# Substitutions in an antibody Fv against a Bacillus DUF5082 family protein

The binder covered a helical surface of a DUF5082 family protein from Bacillus, where small and hydrophobic residues lay among lysines, arginines and glutamates. Every structure and binding effect described here was predicted by computer, and none was measured.

Target sequence: MNYGTIVSGINSMTKQGIHHAEHQIQKLKATKKKIEGEHEKGISHIRKILKPHLDKHWIGDSATDFDKDRDQAHTSMHDIVNEGYLDYISKIEEEIRSLKAEKAFLEGVGVLAKAADDLLNQGEKKQDELSKTINSIHKLLGERSK

Starting Fv: VH: QVQLQESGPGLVKPSETLSLTCTVSGFSDSVSYWHWVRQAPGKGLEWLGVIATIGVALYNTPFTSRLTISVDTSKNQFSLKLSSVTAADTAVYYCARQSDFALDHWGQGTLVTVSS VL: EIVLTQSPDFQSVTPKEKVTITCRASQSDDYLVHWYQQKPDQSPKLLIKHDVELASGIPSRFSGSGSGTDFTLTINSLEAEDAATYYCQQSSAFTLTFGQGTKLEIK

This is the structural model for those sequences.
Amino acid sequence: MNYGTIVSGINSMTKQGIHHAEHQIQKLKATKKKIEGEHEKGISHIRKILKPHLDKHWIGDSATDFDKDRDQAHTSMHDIVNEGYLDYISKIEEEIRSLKAEKAFLEGVGVLAKAADDLLNQGEKKQDELSKTINSIHKLLGERSK
Amino acid sequence: QVQLQESGPGLVKPSETLSLTCTVSGFSDSVSYWHWVRQAPGKGLEWLGVIATIGVALYNTPFTSRLTISVDTSKNQFSLKLSSVTAADTAVYYCARQSDFALDHWGQGTLVTVSS
Amino acid sequence: EIVLTQSPDFQSVTPKEKVTITCRASQSDDYLVHWYQQKPDQSPKLLIKHDVELASGIPSRFSGSGSGTDFTLTINSLEAEDAATYYCQQSSAFTLTFGQGTKLEIK
């Protein structure tokens, strides 16, 4: 069994996985920021659509009915826009939390891989400890991938 | 159902070594992470270090020169030794298990007083 | 090194009220926050993990929220048994940092 090749492979895999998770987190944060900006624009557009100069042109019961319908339409559109954006933001935040957990897991594997490197450098008298460390890393990786 | 229990002397003289053992029961396990956390009277929680079941330990930076954490898997125990203690090391010492980077099980804690 | 700063340090609250405790990390670090409750003369108990997940057996009046560097623990309708000190915590590559604690008392 070539322990040097195994340890090098574990180190490469964990470094690549950490960098991938970090990159995906940054992409999701940028997407979240864009969605938050579109949410604000959507709310602003709803206000502009539902703010005609009614007091200049409406008199009596007809103006009152129109104001009531406008307020109901504004509330319905506001609720639809808010619920949609809030749901998207919640799903993005869930994914960011999942990626943070994956990054933290791989950082822990990296600590064990460094211990394995140190044992590898100490030569054959540490081979039992090295083998146990590698087996523990493989077990952690197998349990996590499920 | 996991249970942790700290044990060791409650009084330690200055300049000597504080030694504690955490005994773990009620679990089946392959790889686990075990922490020591302390709390000085009237103060907050202070993390000391962690050990994996395979014997790999990490220490909080201020303690790297004085702290040793070890594990004995045949006894389901892990231990803390803190050398050259002073009155500032008087605290309740907790052992705890990590799951998903949170400490989900804690021992009862044991007060260690550093006094002549 | 990350410092977690909680706010407030102390709060006296009336039962049934909503309580909010905040935790701020000194840097953006993309790590999850956990919350603990410690009653007088007791060990800490895990309340919330991974920012938002209730630990097993924790009442639903507790909730967590936040992202980036700002995190919040909320108690919706405080009970008398919730008088305790609360701590936030983050992990970075197995190193742990605790906030300084927030003590809640019942008026």

Residues are numbered sequentially along each chain, without an antibody numbering scheme. At the start, the heavy-chain loops lay against a mostly nonpolar patch that included target A104, F105, V111, L112 and L140, while the light-chain loops reached charged target residues K29, R97, K100 and E107. Each design below changed the working design, meaning the best so far, and was compared with it. Substitutions came in pairs, so their separate contributions could only be inferred.

Design 1. Changing V to N at heavy-chain position 31 and D to Q at light-chain position 30 lowered predicted affinity. Heavy-chain N31 still touched target L140 but lost S136. Light-chain Q30 exchanged a salt bridge with target K29 for a hydrogen bond to target K103, although neighbouring light-chain D29 took over the bridge. Placing a polar amide against leucine may have been costly. The starting Fv remained the working design.

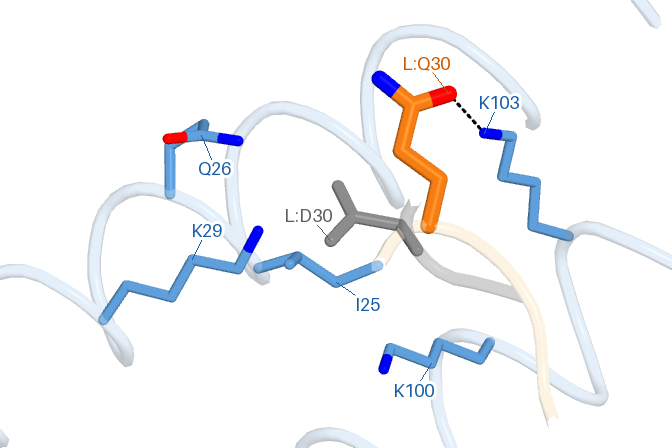
Light-chain D to Q at position 30 near target K29, K100 and K103, with the old side chain gray, the new one orange and target residues blue. Here and below, any dashes link polar atoms that lie close in one sampled model; some don't hold up in repeat predictions, and the text doesn't count them.

Design 2. Substituting F to V at heavy-chain position 101 and Y to I at light-chain position 31 was predicted to be roughly affinity-neutral. The phenylalanine had rested on target A104 and F105, whereas valine only grazed A104. The light-chain isoleucine lost tyrosine's hydrogen bond to target E107. New backbone hydrogen bonds, from light-chain I31 to target K100 and heavy-chain D29 to target K139, may have compensated. Neither substitution was kept.

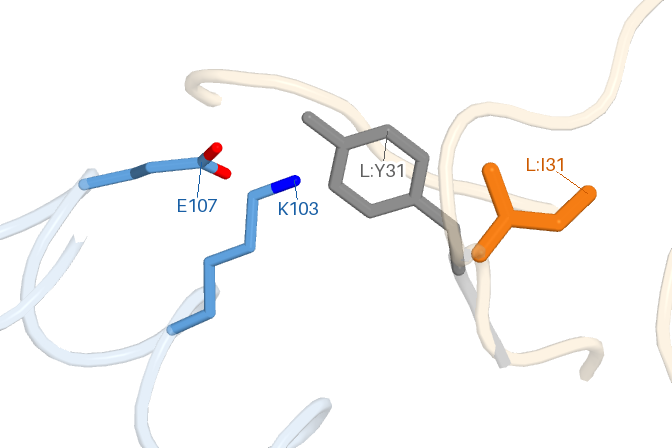
Light-chain Y to I at position 31, with target K103 and E107.

Design 3. In the model, V to I at heavy-chain position 31 and Y to F at heavy-chain position 33 appeared to leave the Fv better at binding. Isoleucine met target S136 and L140 as valine had, and its extra carbon perhaps filled the space more fully. The tyrosine had only brushed target L112 and L140, and phenylalanine made no consistent contact. Both substitutions entered the working design.

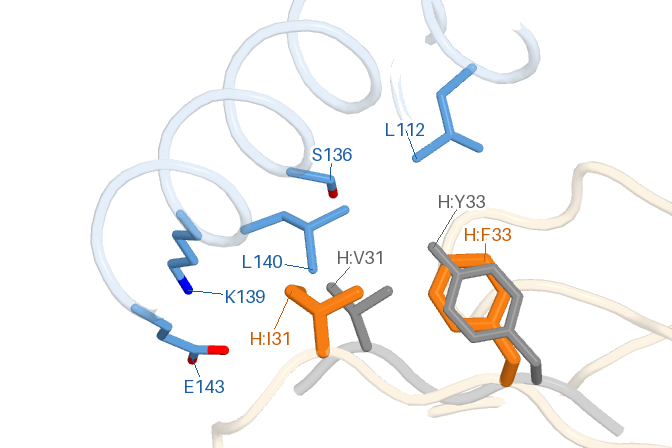
Heavy-chain V to I at position 31 and Y to F at position 33, with target L112, S136 and L140.

Design 4. The variant with I to T at heavy-chain position 54 and V to I at heavy-chain position 56 was about level with the working design in computed binding. Threonine gave up packing against target T133 but added a hydrogen bond to S136. Heavy-chain I56 kept target L112 and reached T133 in place of A115. These exchanges may have balanced out, and the pair was set aside.

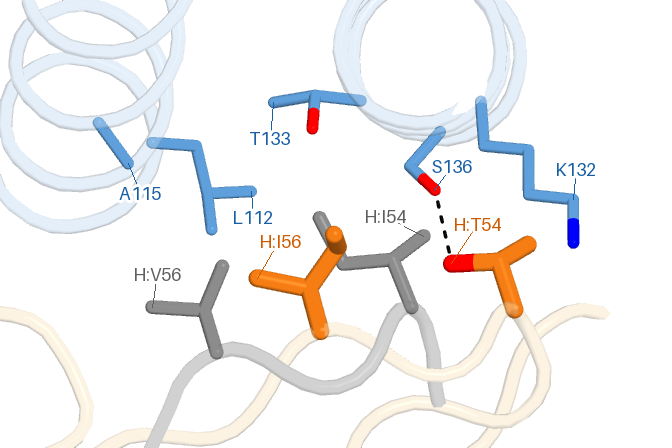
Heavy-chain I to T at position 54 and V to I at position 56, with target L112, A115, T133 and S136.

Design 5. With D to E at heavy-chain position 29 and L to F at light-chain position 32, the modelled interaction was disfavoured. Neither acid at heavy-chain position 29 engaged the target. Light-chain F32 met target R97, K100 and A101 just as leucine had, but a rigid ring may have fitted there less comfortably. Elsewhere, heavy-chain V56 lost target L112, while light-chain D51 gained a salt bridge with target K100. The working design stood.

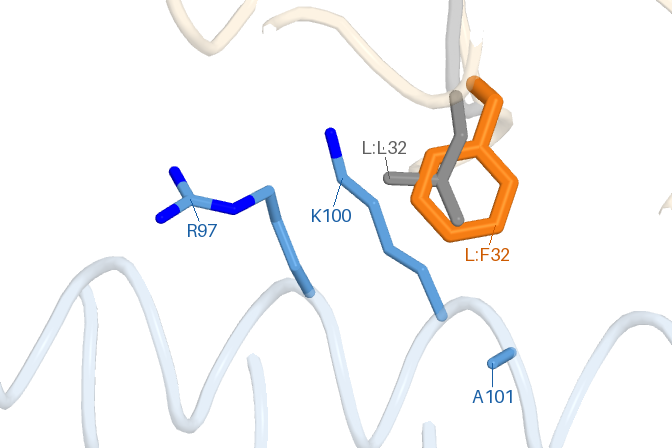
Light-chain L to F at position 32, with target R97, K100 and A101.

Design 6. What L to V at heavy-chain position 58 and A to V at light-chain position 55 did, basically, was leave predicted binding as it was. The shorter heavy-chain residue drew back from target V111, while light-chain F94 gained contact with it, possibly covering the loss. Light-chain position 55 stayed out of the interface. Neither change was carried forward.

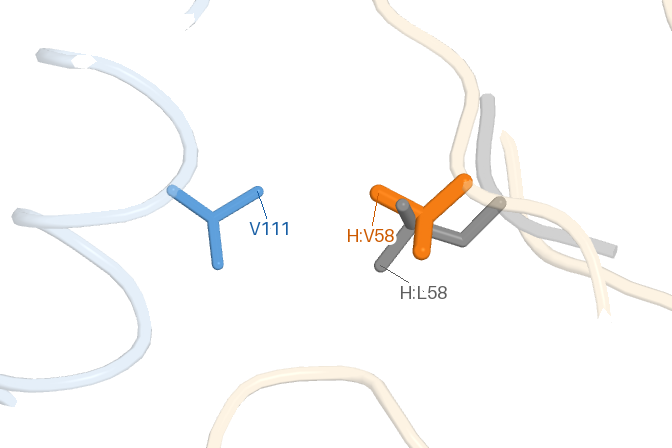
Heavy-chain L to V at position 58, beside target V111.

Design 7. Changing D to W at light-chain position 29 and F to S at light-chain position 94 lowered computed affinity. The aspartate had skimmed target K103, and tryptophan found no lasting partner. Serine lost the ring's contact with target G108. Glycine leaves a hollow on a helix that a partner's side chain can cover, and serine was probably too small for that. The pair was dropped.

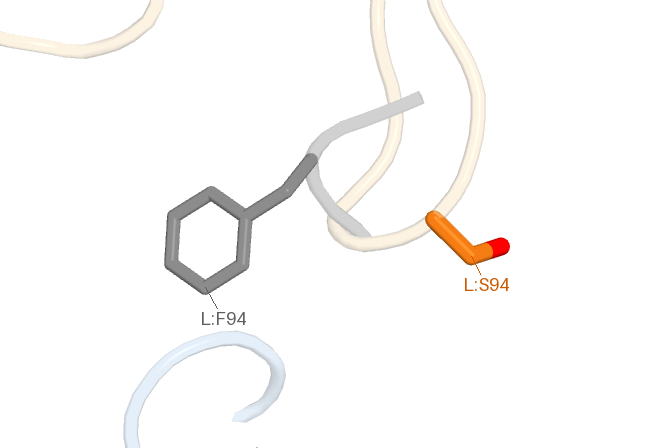
Light-chain F to S at position 94, with the old binder laid onto the new pose and no target residue near enough to draw.

Design 8. Substituting D to E at light-chain position 30 and L to R at light-chain position 32 was predicted to be a strongly affinity-reducing change. The aspartate had formed a salt bridge with target K29, and the leucine had nestled against target R97, K100 and A101. The variant could not be placed reliably, so its contacts were unknown. Arginine beside positively charged target residues might have been repelled, though the longer acid could also have mattered. Both were discarded.

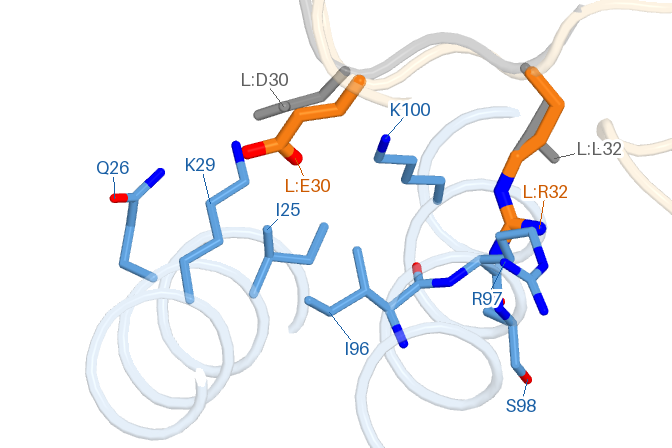
Light-chain D to E at position 30 and L to R at position 32, laid onto the earlier design's pose near target K29, R97 and K100.

Design 9. In the model, A to T at heavy-chain position 57 and S to K at light-chain position 92 appeared to improve binding. Heavy-chain position 57 had no stable contact before or after. Lysine just reached target E107, which serine had not, so charge attraction was possible. Target V111 passed from heavy-chain L58 to light-chain F94. These contacts did not clearly explain the gain, but both substitutions joined the working design.

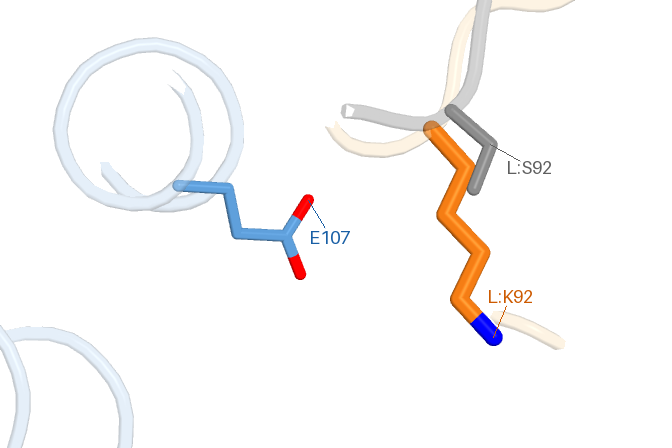
Light-chain S to K at position 92, beside target E107.

Design 10. The variant with I to E at heavy-chain position 31 and F to W at heavy-chain position 101 was a weaker predicted binder than the working design. Glutamate replaced packing against target S136 with a hydrogen bond. Tryptophan kept target A104 and F105 and extended to G108. Partly burying a charge, or accommodating a larger ring, may have cost more than those contacts returned. Neither was retained.

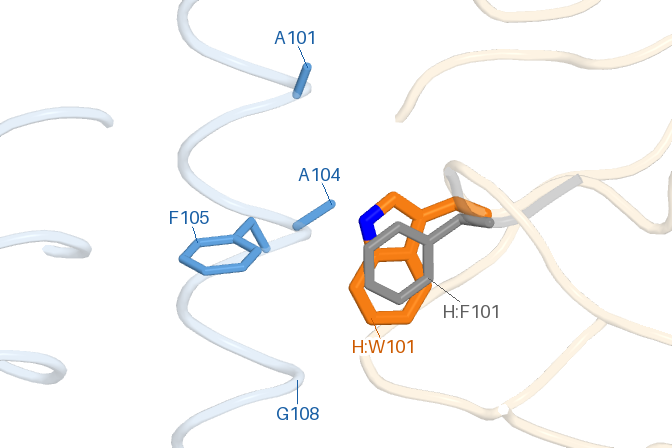
Heavy-chain F to W at position 101, with target A104, F105 and G108.

Design 11. With H to Y at light-chain position 50 and A to G at light-chain position 93, the computed interaction was disfavoured. Histidine and tyrosine alike made only glancing contact with target R97. Alanine had lightly touched target E107 and V111, and glycine lay just as loosely by A104, E107 and G108. The contacts explained little, although glycine may have loosened the loop. The working design was unchanged.

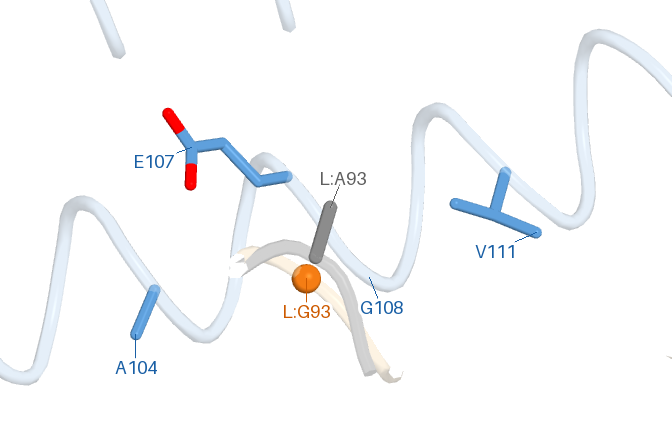
Light-chain A to G at position 93, with target A104, E107, G108 and V111.

Design 12. What F to M at heavy-chain position 101 and F to L at light-chain position 94 did was boost predicted binding. Methionine kept target A104 but lost F105, and leucine still covered target G108 and V111. Elsewhere, heavy-chain S30 gained a hydrogen bond to target E143, and heavy-chain F33 and L58 settled against target L112 and V111, respectively. Slimmer side chains may have let the Fv seat more closely. This became the working design.

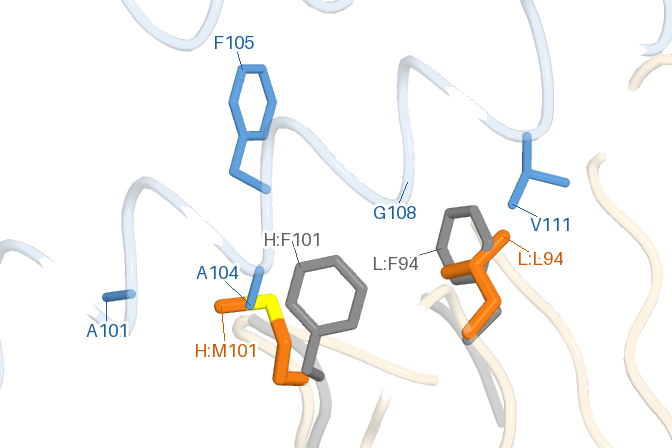
Heavy-chain F to M at position 101 and light-chain F to L at position 94, with target A104, F105, G108 and V111.

Design 13. Changing D to I at heavy-chain position 29 and I to V at heavy-chain position 54 kept predicted affinity about the same. Position 29 lost its backbone hydrogen bond to target K139, and position 54 shifted from target T133 and S136 to K132 and T133. Heavy-chain S30 and I31 also lost their contacts, so the structure offered no clear reason for the even result. The pair was not adopted.

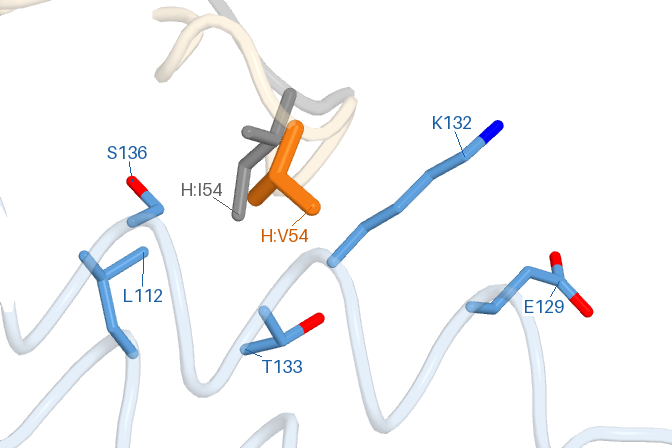
Heavy-chain I to V at position 54, with target K132, T133 and S136.

Design 14. Substituting A to I at heavy-chain position 52 and D to E at heavy-chain position 100 was essentially affinity-neutral in the model. Isoleucine pressed against target L112, which alanine had scarcely reached, but heavy-chain F33 lost that same contact, suggesting an even trade. The aspartate had grazed target R144, and glutamate had no regular partner. The working design stayed as it was.

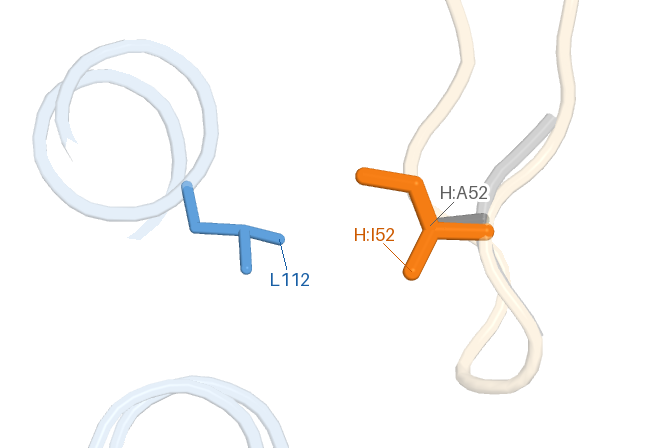
Heavy-chain A to I at position 52, beside target L112.

Design 15. The variant with I to L at heavy-chain position 31 and L to F at heavy-chain position 58 was expected to bind more weakly than the working design. Heavy-chain L31 held target L140 but lost S136, perhaps because leucine branches farther from the backbone than isoleucine. Heavy-chain F58 added bulk while still meeting only target V111. Neither substitution was kept.

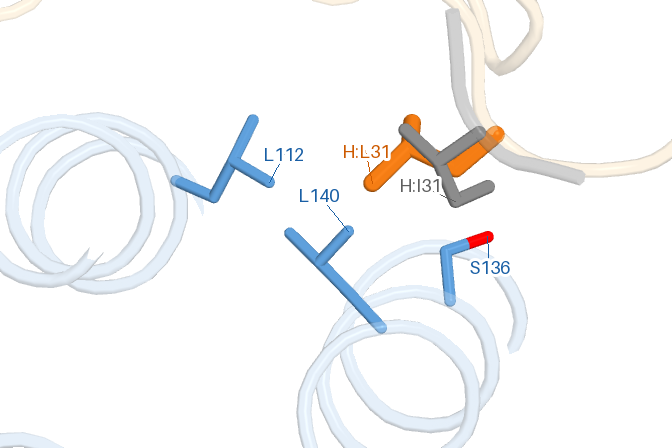
Heavy-chain I to L at position 31, with target L112, S136 and L140.

Design 12 was the best overall, with a confidently modelled interface and far better predicted binding than the start. It carried heavy-chain I31, F33, T57 and M101 with light-chain K92 and L94.

Final Fv: VH: QVQLQESGPGLVKPSETLSLTCTVSGFSDSISFWHWVRQAPGKGLEWLGVIATIGVTLYNTPFTSRLTISVDTSKNQFSLKLSSVTAADTAVYYCARQSDMALDHWGQGTLVTVSS VL: EIVLTQSPDFQSVTPKEKVTITCRASQSDDYLVHWYQQKPDQSPKLLIKHDVELASGIPSRFSGSGSGTDFTLTINSLEAEDAATYYCQQSKALTLTFGQGTKLEIK

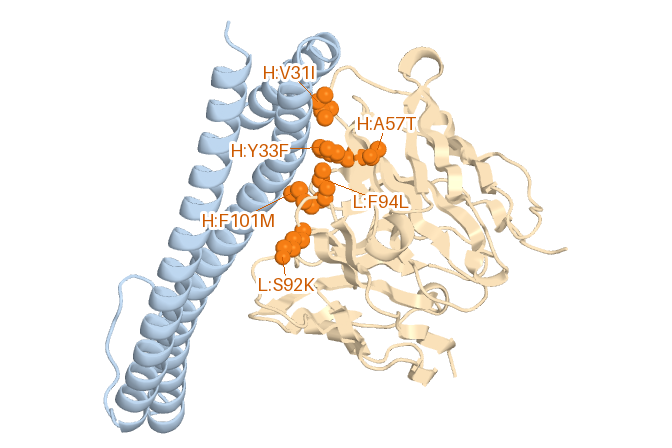
The whole final complex, with the target pale blue, the binder pale orange and side chains that differ from the start as orange spheres.

For this target, the predictions favoured medium-sized nonpolar side chains against the helices: heavy-chain I31 on target S136 and L140, heavy-chain M101 on target A104, light-chain L94 over target G108 and V111, and light-chain L32 against target R97, K100 and A101. Heavy-chain F33, I54, V56 and L58 extended this packing, and the last three tolerated modest changes. Polar contacts completed the interface, notably light-chain D30 with a target lysine (K103 in the final model), light-chain Y31 with target E107, and heavy-chain S30 with target E143.

With the caution that no substitution was tested alone, the predictions argued against N, E or L at heavy-chain position 31, a ring or positive charge at light-chain position 32, replacing light-chain D30, and shrinking light-chain positions 93 and 94 to glycine and serine. Larger rings at heavy-chain positions 58 and 101 also appeared only in weaker predicted binders, suggesting that fit mattered more than bulk.